# Reshaping a helical minibinder against a hemerythrin-like protein

A site that mixes oily and charged side chains poses a chemical problem: a binder must cover the nonpolar patches without stranding the neighbouring charges away from water or a partner. The target here, a hemerythrin-like domain-containing protein from Actinomycetota, presented such a surface, built mostly from helices.

Target sequence: MTNQIDAIELLLRDHRLIDGLAERLDAADDPAEIRHLFLRIVEELAAHEAAEHEVVFPAFRAALEKTDDTLAQCIGEHEELNELLDEMRSLAPDCFGFTKRGSALLLDVKAHFLREEESVFADMRASFSPDELLRLGSRALAAKQHSPAFPDDHPHIAVDR

Starting 86-residue minibinder: MSRRRRRRRLFLLLFSDDPEDRRRGYRLFFKLIFEFLNRINLALKELAFSIKDPDARDAFRAEVKEAKDYFFDALEEIYEALEAAA

In silico complex, binder last:
């Protein structure tokens, strides 16, 4: 099949999509639109983190040296973002608490994605062959497709674990 | 022009005779404050990376968090008072 996408390109598409959703969330005033955008962000981020935790981070750790500090920081940032989303899930879409957290979410997710792009993704592009990245892309896409989109009222997004 | 337009819209809402417009104005005003404080917080998180001693870095992060939480708690009390007065 010639439709393959390399893992880094797949993840970069996620970054642009989620950044855009967070920007739209921050700009929206209508509560129904805010909730829709928020739930889209939860779904897209959960799938993105599943691909990273199940496929991309293990490959990065196995192929490269001195990865522990970088991965610990990225994983910690996933935990912080997931906690923020969990807190927002139970709040009214335009109340003080949701609005405060939505403003933080926009900036925190952008900073997190920049870190991944400048560290993990850059190092993998420098170290992996195009064919290896395509094979990882197929696995990453599969991980995204099997991710639970919406943990119910509990705090677990698929990648949180 | 969007910045000048945002400020003009905010003034119109805050001084509207319609209480719902005033509440929307309060929310927009607090979004501006949140944006400023969150940009400061993110810059301080980046500065924490330059602190090599893990204990000193953790202490710095805790102080930033405490100050941020204090400001947001105060802002929430003000917001609730404004909502109740509308």
């Amino acid at each position: 099949m010639t439709n393959q996408i390399d893992a880094i390109e797949l993840l970069l598409r996620d970054h642009r999509l989620i950044d855009g959703l967070a920007e739209r969330l921050d700009a929206a005033d209508d509560p129904a639109e805010i909730r829709h955008l928020f739930l889209r962000i939860v779904e897209e981020l959960a799938a993105h983190e599943a691909a990273e935790h199940e496929v991309v981070f293990p490959a990065f750790r196995a192929a490269l040296e001195k990865t522990d500090d970088t991965l610990a920081q990225c994983i910690g940032e996933h935990e912080e973002l997931n906690e923020l989303l969990d807190e927002m899930r139970s709040l009214a879409p335009d109340c003080f608490g949701f609005t405060k957290r939505g403003s933080a979410l926009l900036l925190d997710v952008k900073a997190h994605f920049l870190r991944e792009e400048e560290s993990v993704f850059a190092d993998m592009r420098a170290s992996f062959s195009p064919d290896e990245l395509l094979r990882l892309g197929s696995r990453a896409l599969a991980a995204k497709q099997h991710s639970p989109a919406f943990p119910d009222d509990h705090p677990h997004i698929a990648v949180d674990r | 022009m969007s910045r000048r337009r945002r400020r003009r819209r905010l003034f119109l809402l805050l001084f509207s005779d319609d209480p719902e417009d005033r509440r929307r104005g309060y929310r927009l005003f607090f979004k501006l404050i949140f944006e400023f404080l969150n940009r400061i917080n993110l810059a301080l998180k980046e500065l924490a990376f330059s602190i090599k001693d893990p204990d000193a870095r953790d202490a710095f992060r805790a102080e930033v968090k405490e100050a941020k939480d204090y400001f947001f708690d105060a802002l929430e009390e003000i917001y609730e008072a404004l909502e109740a007065a509308a």

Each candidate added one mutation to the best design so far. All structures and effects on binding were computed from models of the interface, not measured.

## Lysine 68 to arginine

The first candidate changed lysine 68 to arginine on binder helix 3, where the lysine had no consistent contact with the target. Compared with the starting design, the mutation was computed to be negative for binding.

Arg68 lay against target Ala104 and Leu107 and formed a salt bridge with Asp108. These added contacts did not explain the setback, and the lysine stayed.

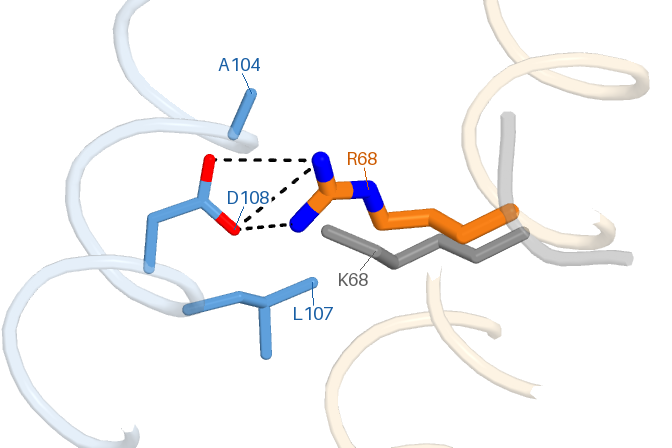
Lysine 68 (gray, from the old binder laid onto the new pose) to arginine (orange), with target Ala104, Leu107 and Asp108 in blue. Dashes in these pictures mark polar contacts in a single prediction; the text follows the consensus of the predictions, so the two can differ.

## Lysine 45 to isoleucine

On binder helix 2, lysine 45, which formed a salt bridge with target Glu80, was changed to isoleucine. This variant was predicted to bind tighter than the starting design and was carried forward.

Ile45 nestled against target Leu107, Lys110 and Ala111, and the binder shifted. Its Asn38 gained hydrogen bonds to target Asp26 and Ser103, and its Asn41 reached Leu107, while its Arg9 lost a salt bridge to target Asp29, among other losses. A branched hydrocarbon probably suited this largely nonpolar patch, although the shift itself may have contributed.

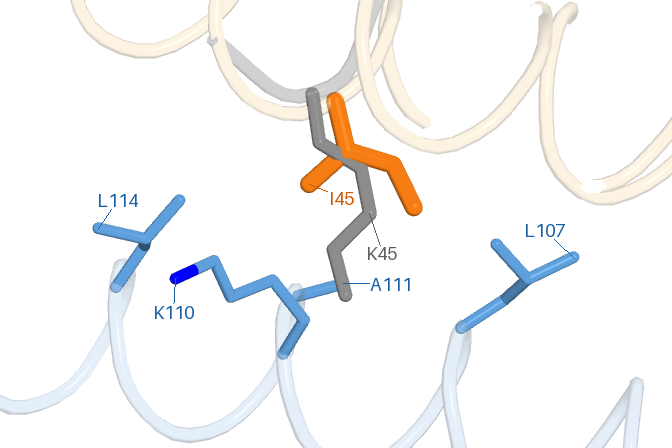
Lysine 45 to isoleucine, with the old binder overlaid on the new pose, beside target Leu107, Lys110, Ala111 and Leu114.

## Lysine 31 to leucine

Another candidate changed lysine 31 to leucine on helix 2, replacing a salt-bridge partner of target Asp29. The model suggested that this left affinity lower than that of the best design so far, and the mutation was dropped.

Leu31 only grazed target Thr99. It apparently gave up a charge pair without finding a nonpolar surface to cover in return.

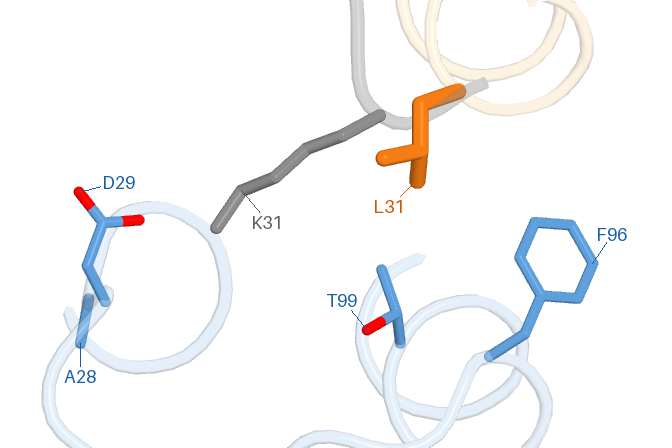
Lysine 31 to leucine, near target Ala28, Asp29, Phe96 and Thr99.

## Phenylalanine 49 to tryptophan

Farther along helix 2, phenylalanine 49 rested on target Leu114 and Glu118. Changing it to tryptophan was computed to be positive for binding, and this candidate became the best design so far.

Trp49 kept both contacts and added target Arg115. Binder Arg61 also settled against Arg115 and hydrogen-bonded to the backbone of target Ala111, while binder Arg57 and Arg61 lost salt bridges to Glu118. The larger ring plausibly helped by covering more surface, including the hydrocarbon stems of charged side chains.

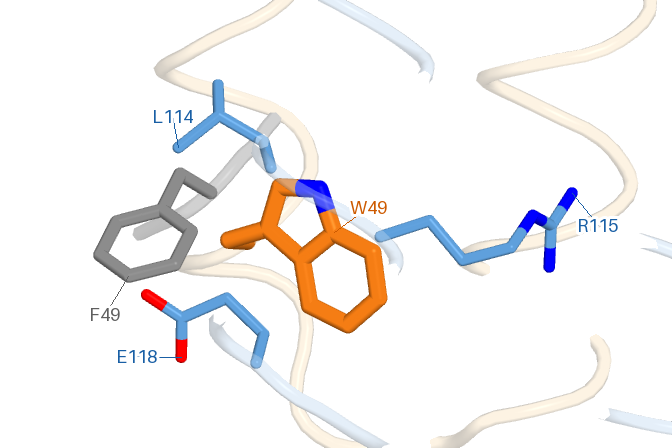
Phenylalanine 49 to tryptophan, with target Leu114, Arg115 and Glu118.

## Asparagine 38 to arginine

Asparagine 38, midway along helix 2, hydrogen-bonded to target Asp26 and touched Leu107. With arginine in its place, the variant was predicted to bind far more weakly than the best design so far, so the asparagine stayed.

Arg38 made a salt bridge with target Asp26 and contacted Leu106 and Leu107, which looked favorable. The contacts did not account for the loss, though a long, charged side chain may have been hard to accommodate in the middle of the interface.

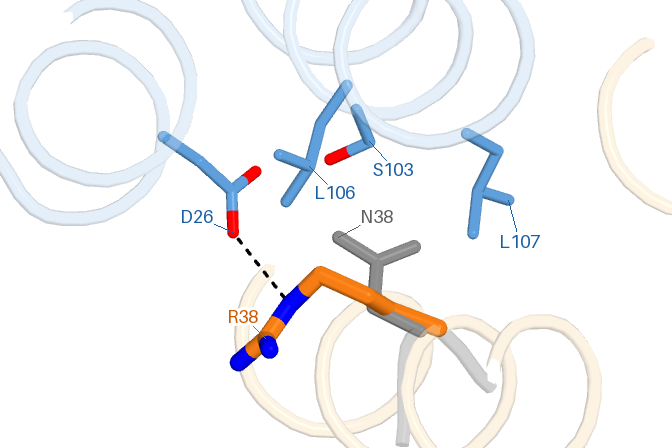
Asparagine 38 to arginine, among target Asp26, Ser103, Leu106 and Leu107.

## Lysine 31 to arginine

This candidate changed lysine 31 to arginine. At this stage the lysine paired with target Asp29 and hydrogen-bonded to the backbone of Ala28. Modelled affinity remained about where it was, and the mutation was not adopted.

Arg31 preserved the salt bridge but not the hydrogen bond. Together with the leucine result, this suggested that positive charge mattered more here than the shape of the group carrying it.

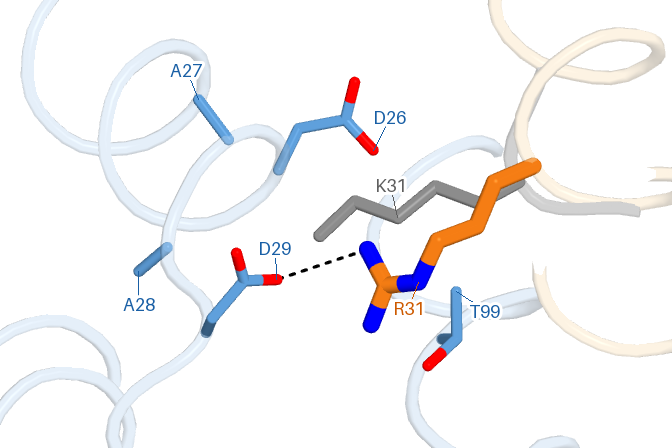
Lysine 31 to arginine, beside target Asp26, Ala27, Ala28, Asp29 and Thr99.

## Phenylalanine 30 to tryptophan

Phenylalanine 30, on helix 2, leaned against target Phe96 and was changed to tryptophan. Relative to the best design so far, the computed effect on binding was strongly negative, and the candidate was discarded.

Trp30 touched target Phe96, Lys100 and Ser103, hydrogen-bonding to the serine. However, binder Phe34 left Phe96 and Lys100 for target Asp26, Leu106 and Leu107. The bigger ring seemed to have won its contacts by displacing a neighbour.

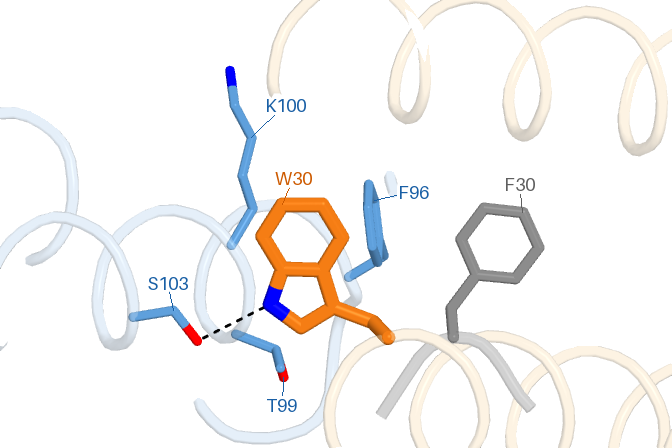
Phenylalanine 30 to tryptophan, with target Phe96, Thr99, Lys100 and Ser103.

## Glutamate 76 to asparagine

On helix 3, glutamate 76 formed salt bridges with target Lys100 and Arg101 and lay against Phe96 and Lys100. The asparagine variant was predicted to bind much more weakly than the best design so far and was set aside.

Asn76 merely brushed target Phe96, Gly97 and Lys100, and the binder adopted a different pose. A shorter, neutral amide could not replace the charge pairs, which had probably helped to position the helix.

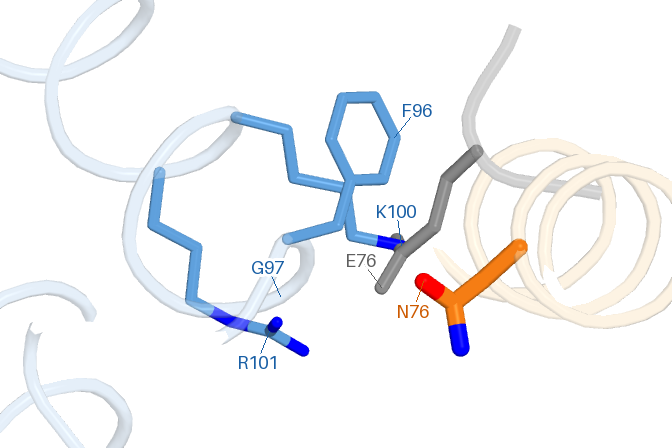
Glutamate 76 to asparagine, near target Phe96, Gly97, Lys100 and Arg101.

## Leucine 42 to phenylalanine

Leucine 42, on helix 2, contacted target Leu107 and Lys110. The model suggested that changing it to phenylalanine left affinity far lower than before, so the leucine was retained.

Phe42 touched the same residues, but binder Ile45 lost contact with target Lys110, and binder Asn38 lost its hydrogen bond to target Asp26. The rigid ring may have disturbed the fit around it while reaching no new partner.

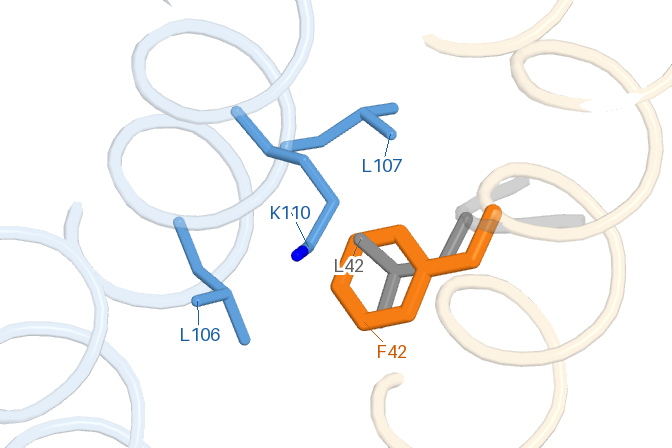
Leucine 42 to phenylalanine, beside target Leu106, Leu107 and Lys110.

## Phenylalanine 34 to leucine

Also on helix 2, phenylalanine 34 sat against target Phe96, Lys100 and Ser103. Its mutation to leucine was computed to favor binding, making this the best design so far.

Leu34 contacted target Phe96, Thr99 and Lys100, and binder Glu76 gained contact with target Gly97. The smaller side chain perhaps let this region seat more comfortably. The hydrogen bond from binder Asn38 to target Asp26 disappeared here too, so its loss alone was unlikely to explain the preceding result.

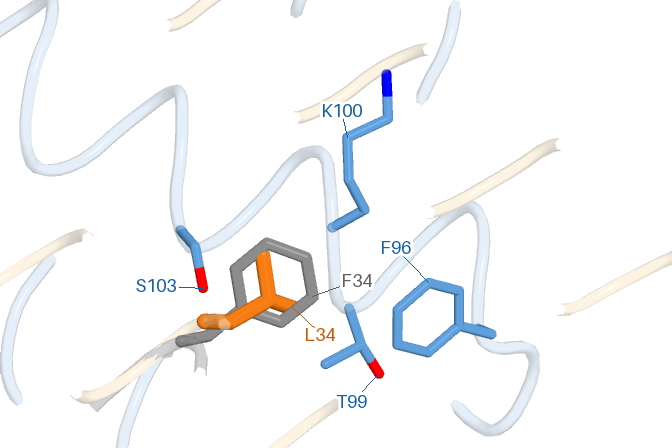
Phenylalanine 34 to leucine, among target Phe96, Thr99, Lys100 and Ser103.

## Leucine 42 to lysine

Binder leucine 42, still against target Leu107 and Lys110, was next changed to lysine. The variant and the best design so far were predicted to bind about equally, and the leucine stayed.

Lys42 ran alongside target Leu106 and Lys110 and formed a salt bridge with Glu23. Its flexible stem probably fitted where the ring had not, while the new charge pair may have offset contacts lost by binder Leu34 and Glu76.

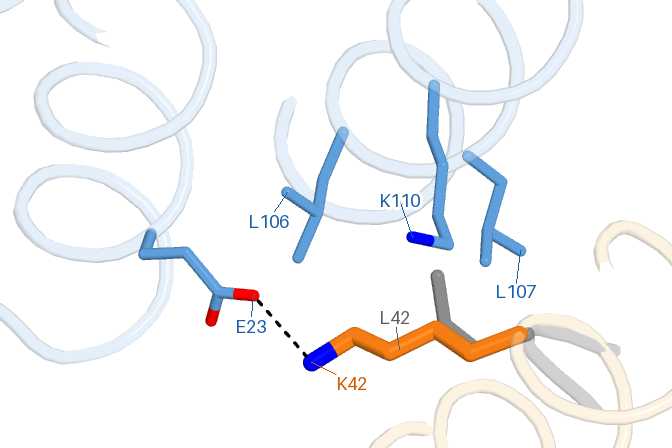
Leucine 42 to lysine, with target Glu23, Leu106, Leu107 and Lys110.

## Lysine 68 to arginine, in a new setting

Binder lysine 68 was again changed to arginine, but by now the lysine touched target Leu107 and paired with Asp108. Modelled affinity stayed about where it was, and the mutation was not kept.

Arg68 retained both contacts and added target Ala104, while binder Lys65 lost its salt bridge to Asp108, so gains and losses may have cancelled. The same mutation had been unfavorable in the starting design, a reminder that a predicted effect can depend on the surrounding sequence and pose.

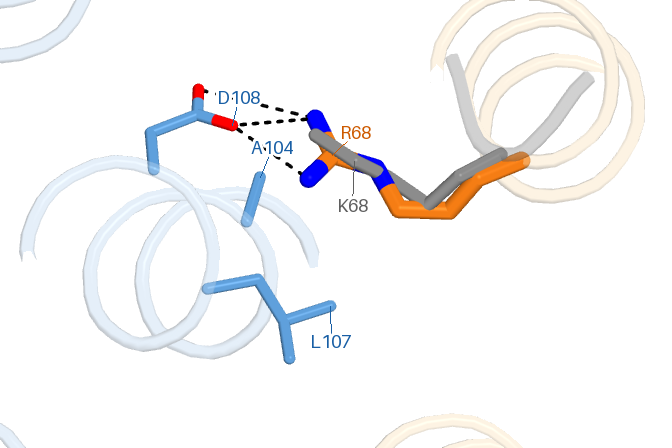
Lysine 68 to arginine, near target Ala104, Leu107 and Asp108.

## Glutamate 76 to isoleucine

This candidate changed glutamate 76 to isoleucine, replacing a side chain that touched target Phe96, Gly97 and Lys100 and bridged to Lys100 and Arg101. Against the best design so far, the computed outcome was strongly negative for binding, and the glutamate remained.

Ile76 still contacted target Phe96 and Lys100, but both salt bridges vanished, as did hydrogen bonds from binder Arg27 to target Asp94 and Thr99. With polar and nonpolar neutral replacements both faring badly, the negative charge was the likely requirement.

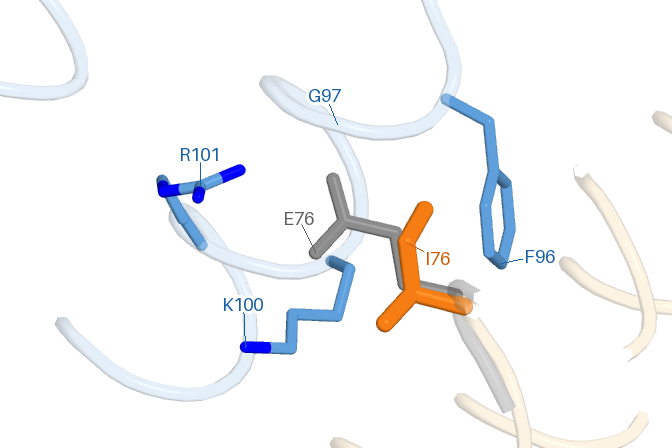
Glutamate 76 to isoleucine, beside target Phe96, Gly97, Lys100 and Arg101.

## Phenylalanine 30 to alanine

Changing binder phenylalanine 30 to alanine removed a ring that rested on target Phe96. The variant was expected to bind about as well as the best design so far and was not carried forward.

Ala30 still touched Phe96, as binder Leu75 now did, and binder Leu34 reached target Ser103. The ring appeared dispensable, possibly because nearby residues compensated.

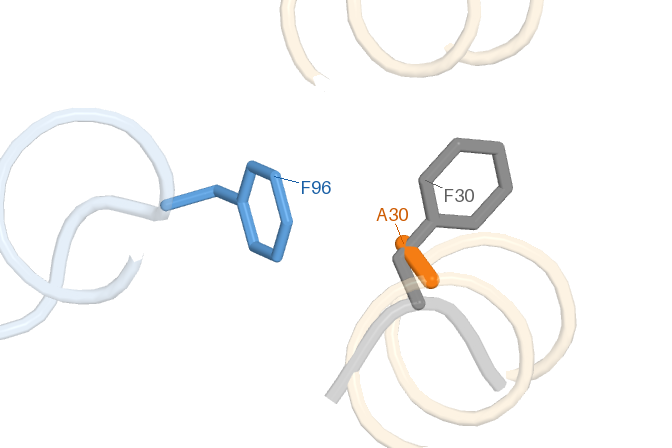
Phenylalanine 30 to alanine, next to target Phe96.

## Phenylalanine 30 to tyrosine

Changing phenylalanine 30 to tyrosine added a hydroxyl to the same binder ring beside target Phe96. The model suggested far lower affinity than before, and the mutation was rejected.

No reliable bound arrangement emerged, so contacts could not explain the result. Since alanine was tolerated and tryptophan was not, a tentative reading was that the position had little room for anything larger than phenylalanine.

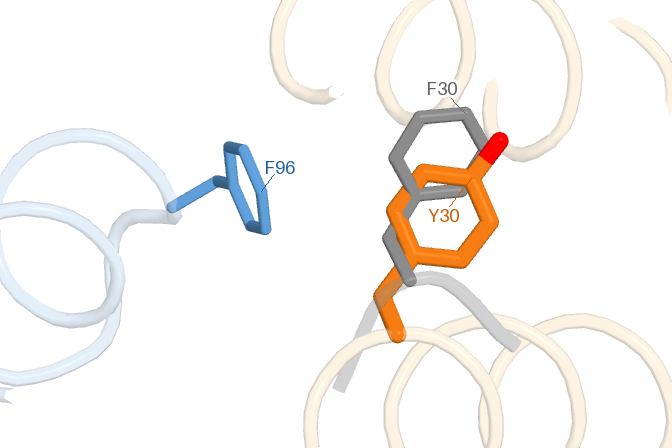
Phenylalanine 30 to tyrosine, with target Phe96.

## Glutamate 46 to lysine

Glutamate 46, on helix 2, made only glancing contact with target Lys110 and Leu114. Reversing its charge with lysine was computed to be roughly flat for binding, leaving the best design so far unchanged.

Lys46 just skimmed target Leu114. The position probably lay too far toward the rim for its charge to matter much.

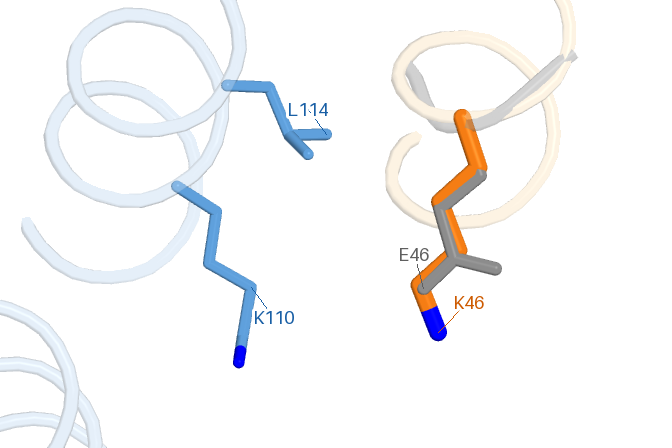
Glutamate 46 to lysine, near target Lys110 and Leu114.

## The resulting design

The best design overall combined lysine 45 to isoleucine, phenylalanine 49 to tryptophan and phenylalanine 34 to leucine. It was predicted to bind far better than the starting design, with a confidently modelled interface.

Final sequence: MSRRRRRRRLFLLLFSDDPEDRRRGYRLFFKLILEFLNRINLALIELAWSIKDPDARDAFRAEVKEAKDYFFDALEEIYEALEAAA

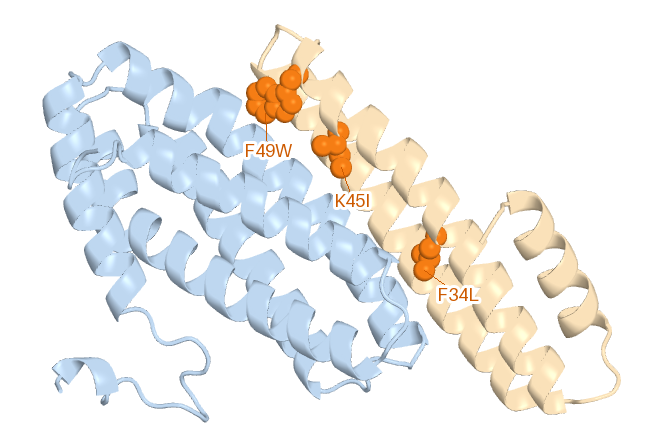
The final complex, with the target pale blue, the binder pale orange and the side chains that differ from the start as orange spheres.

## What this target wants from a binder

The predictions favored a well-fitted, mostly nonpolar stripe along binder helix 2: leucine at 34 against target Phe96, Thr99 and Lys100, isoleucine at 45 against Leu107, Lys110 and Ala111, and tryptophan at 49 across Leu114, Arg115 and Glu118. Between them, position 38 suited a compact asparagine, and position 42 accepted leucine or lysine. On helix 3, Phe72 and Tyr79 added packing, although neither was varied.

Around this stripe, the predictions favored complementary charges, above all glutamate at binder position 76 facing target Lys100 and Arg101. Lysine or arginine suited position 31, near target Asp26 and Asp29, and binder Lys65 and Lys68 paired with target Asp108. Position 46 tolerated either charge, and position 30 could shrink to alanine.

The changes to avoid, according to the models, were removing the charge at binder position 76 or 31, enlarging the ring at 30, and placing arginine at 38 or phenylalanine at 42. Extra contacts alone did not ensure better predicted binding, and a side chain also seemed to need room among its neighbours.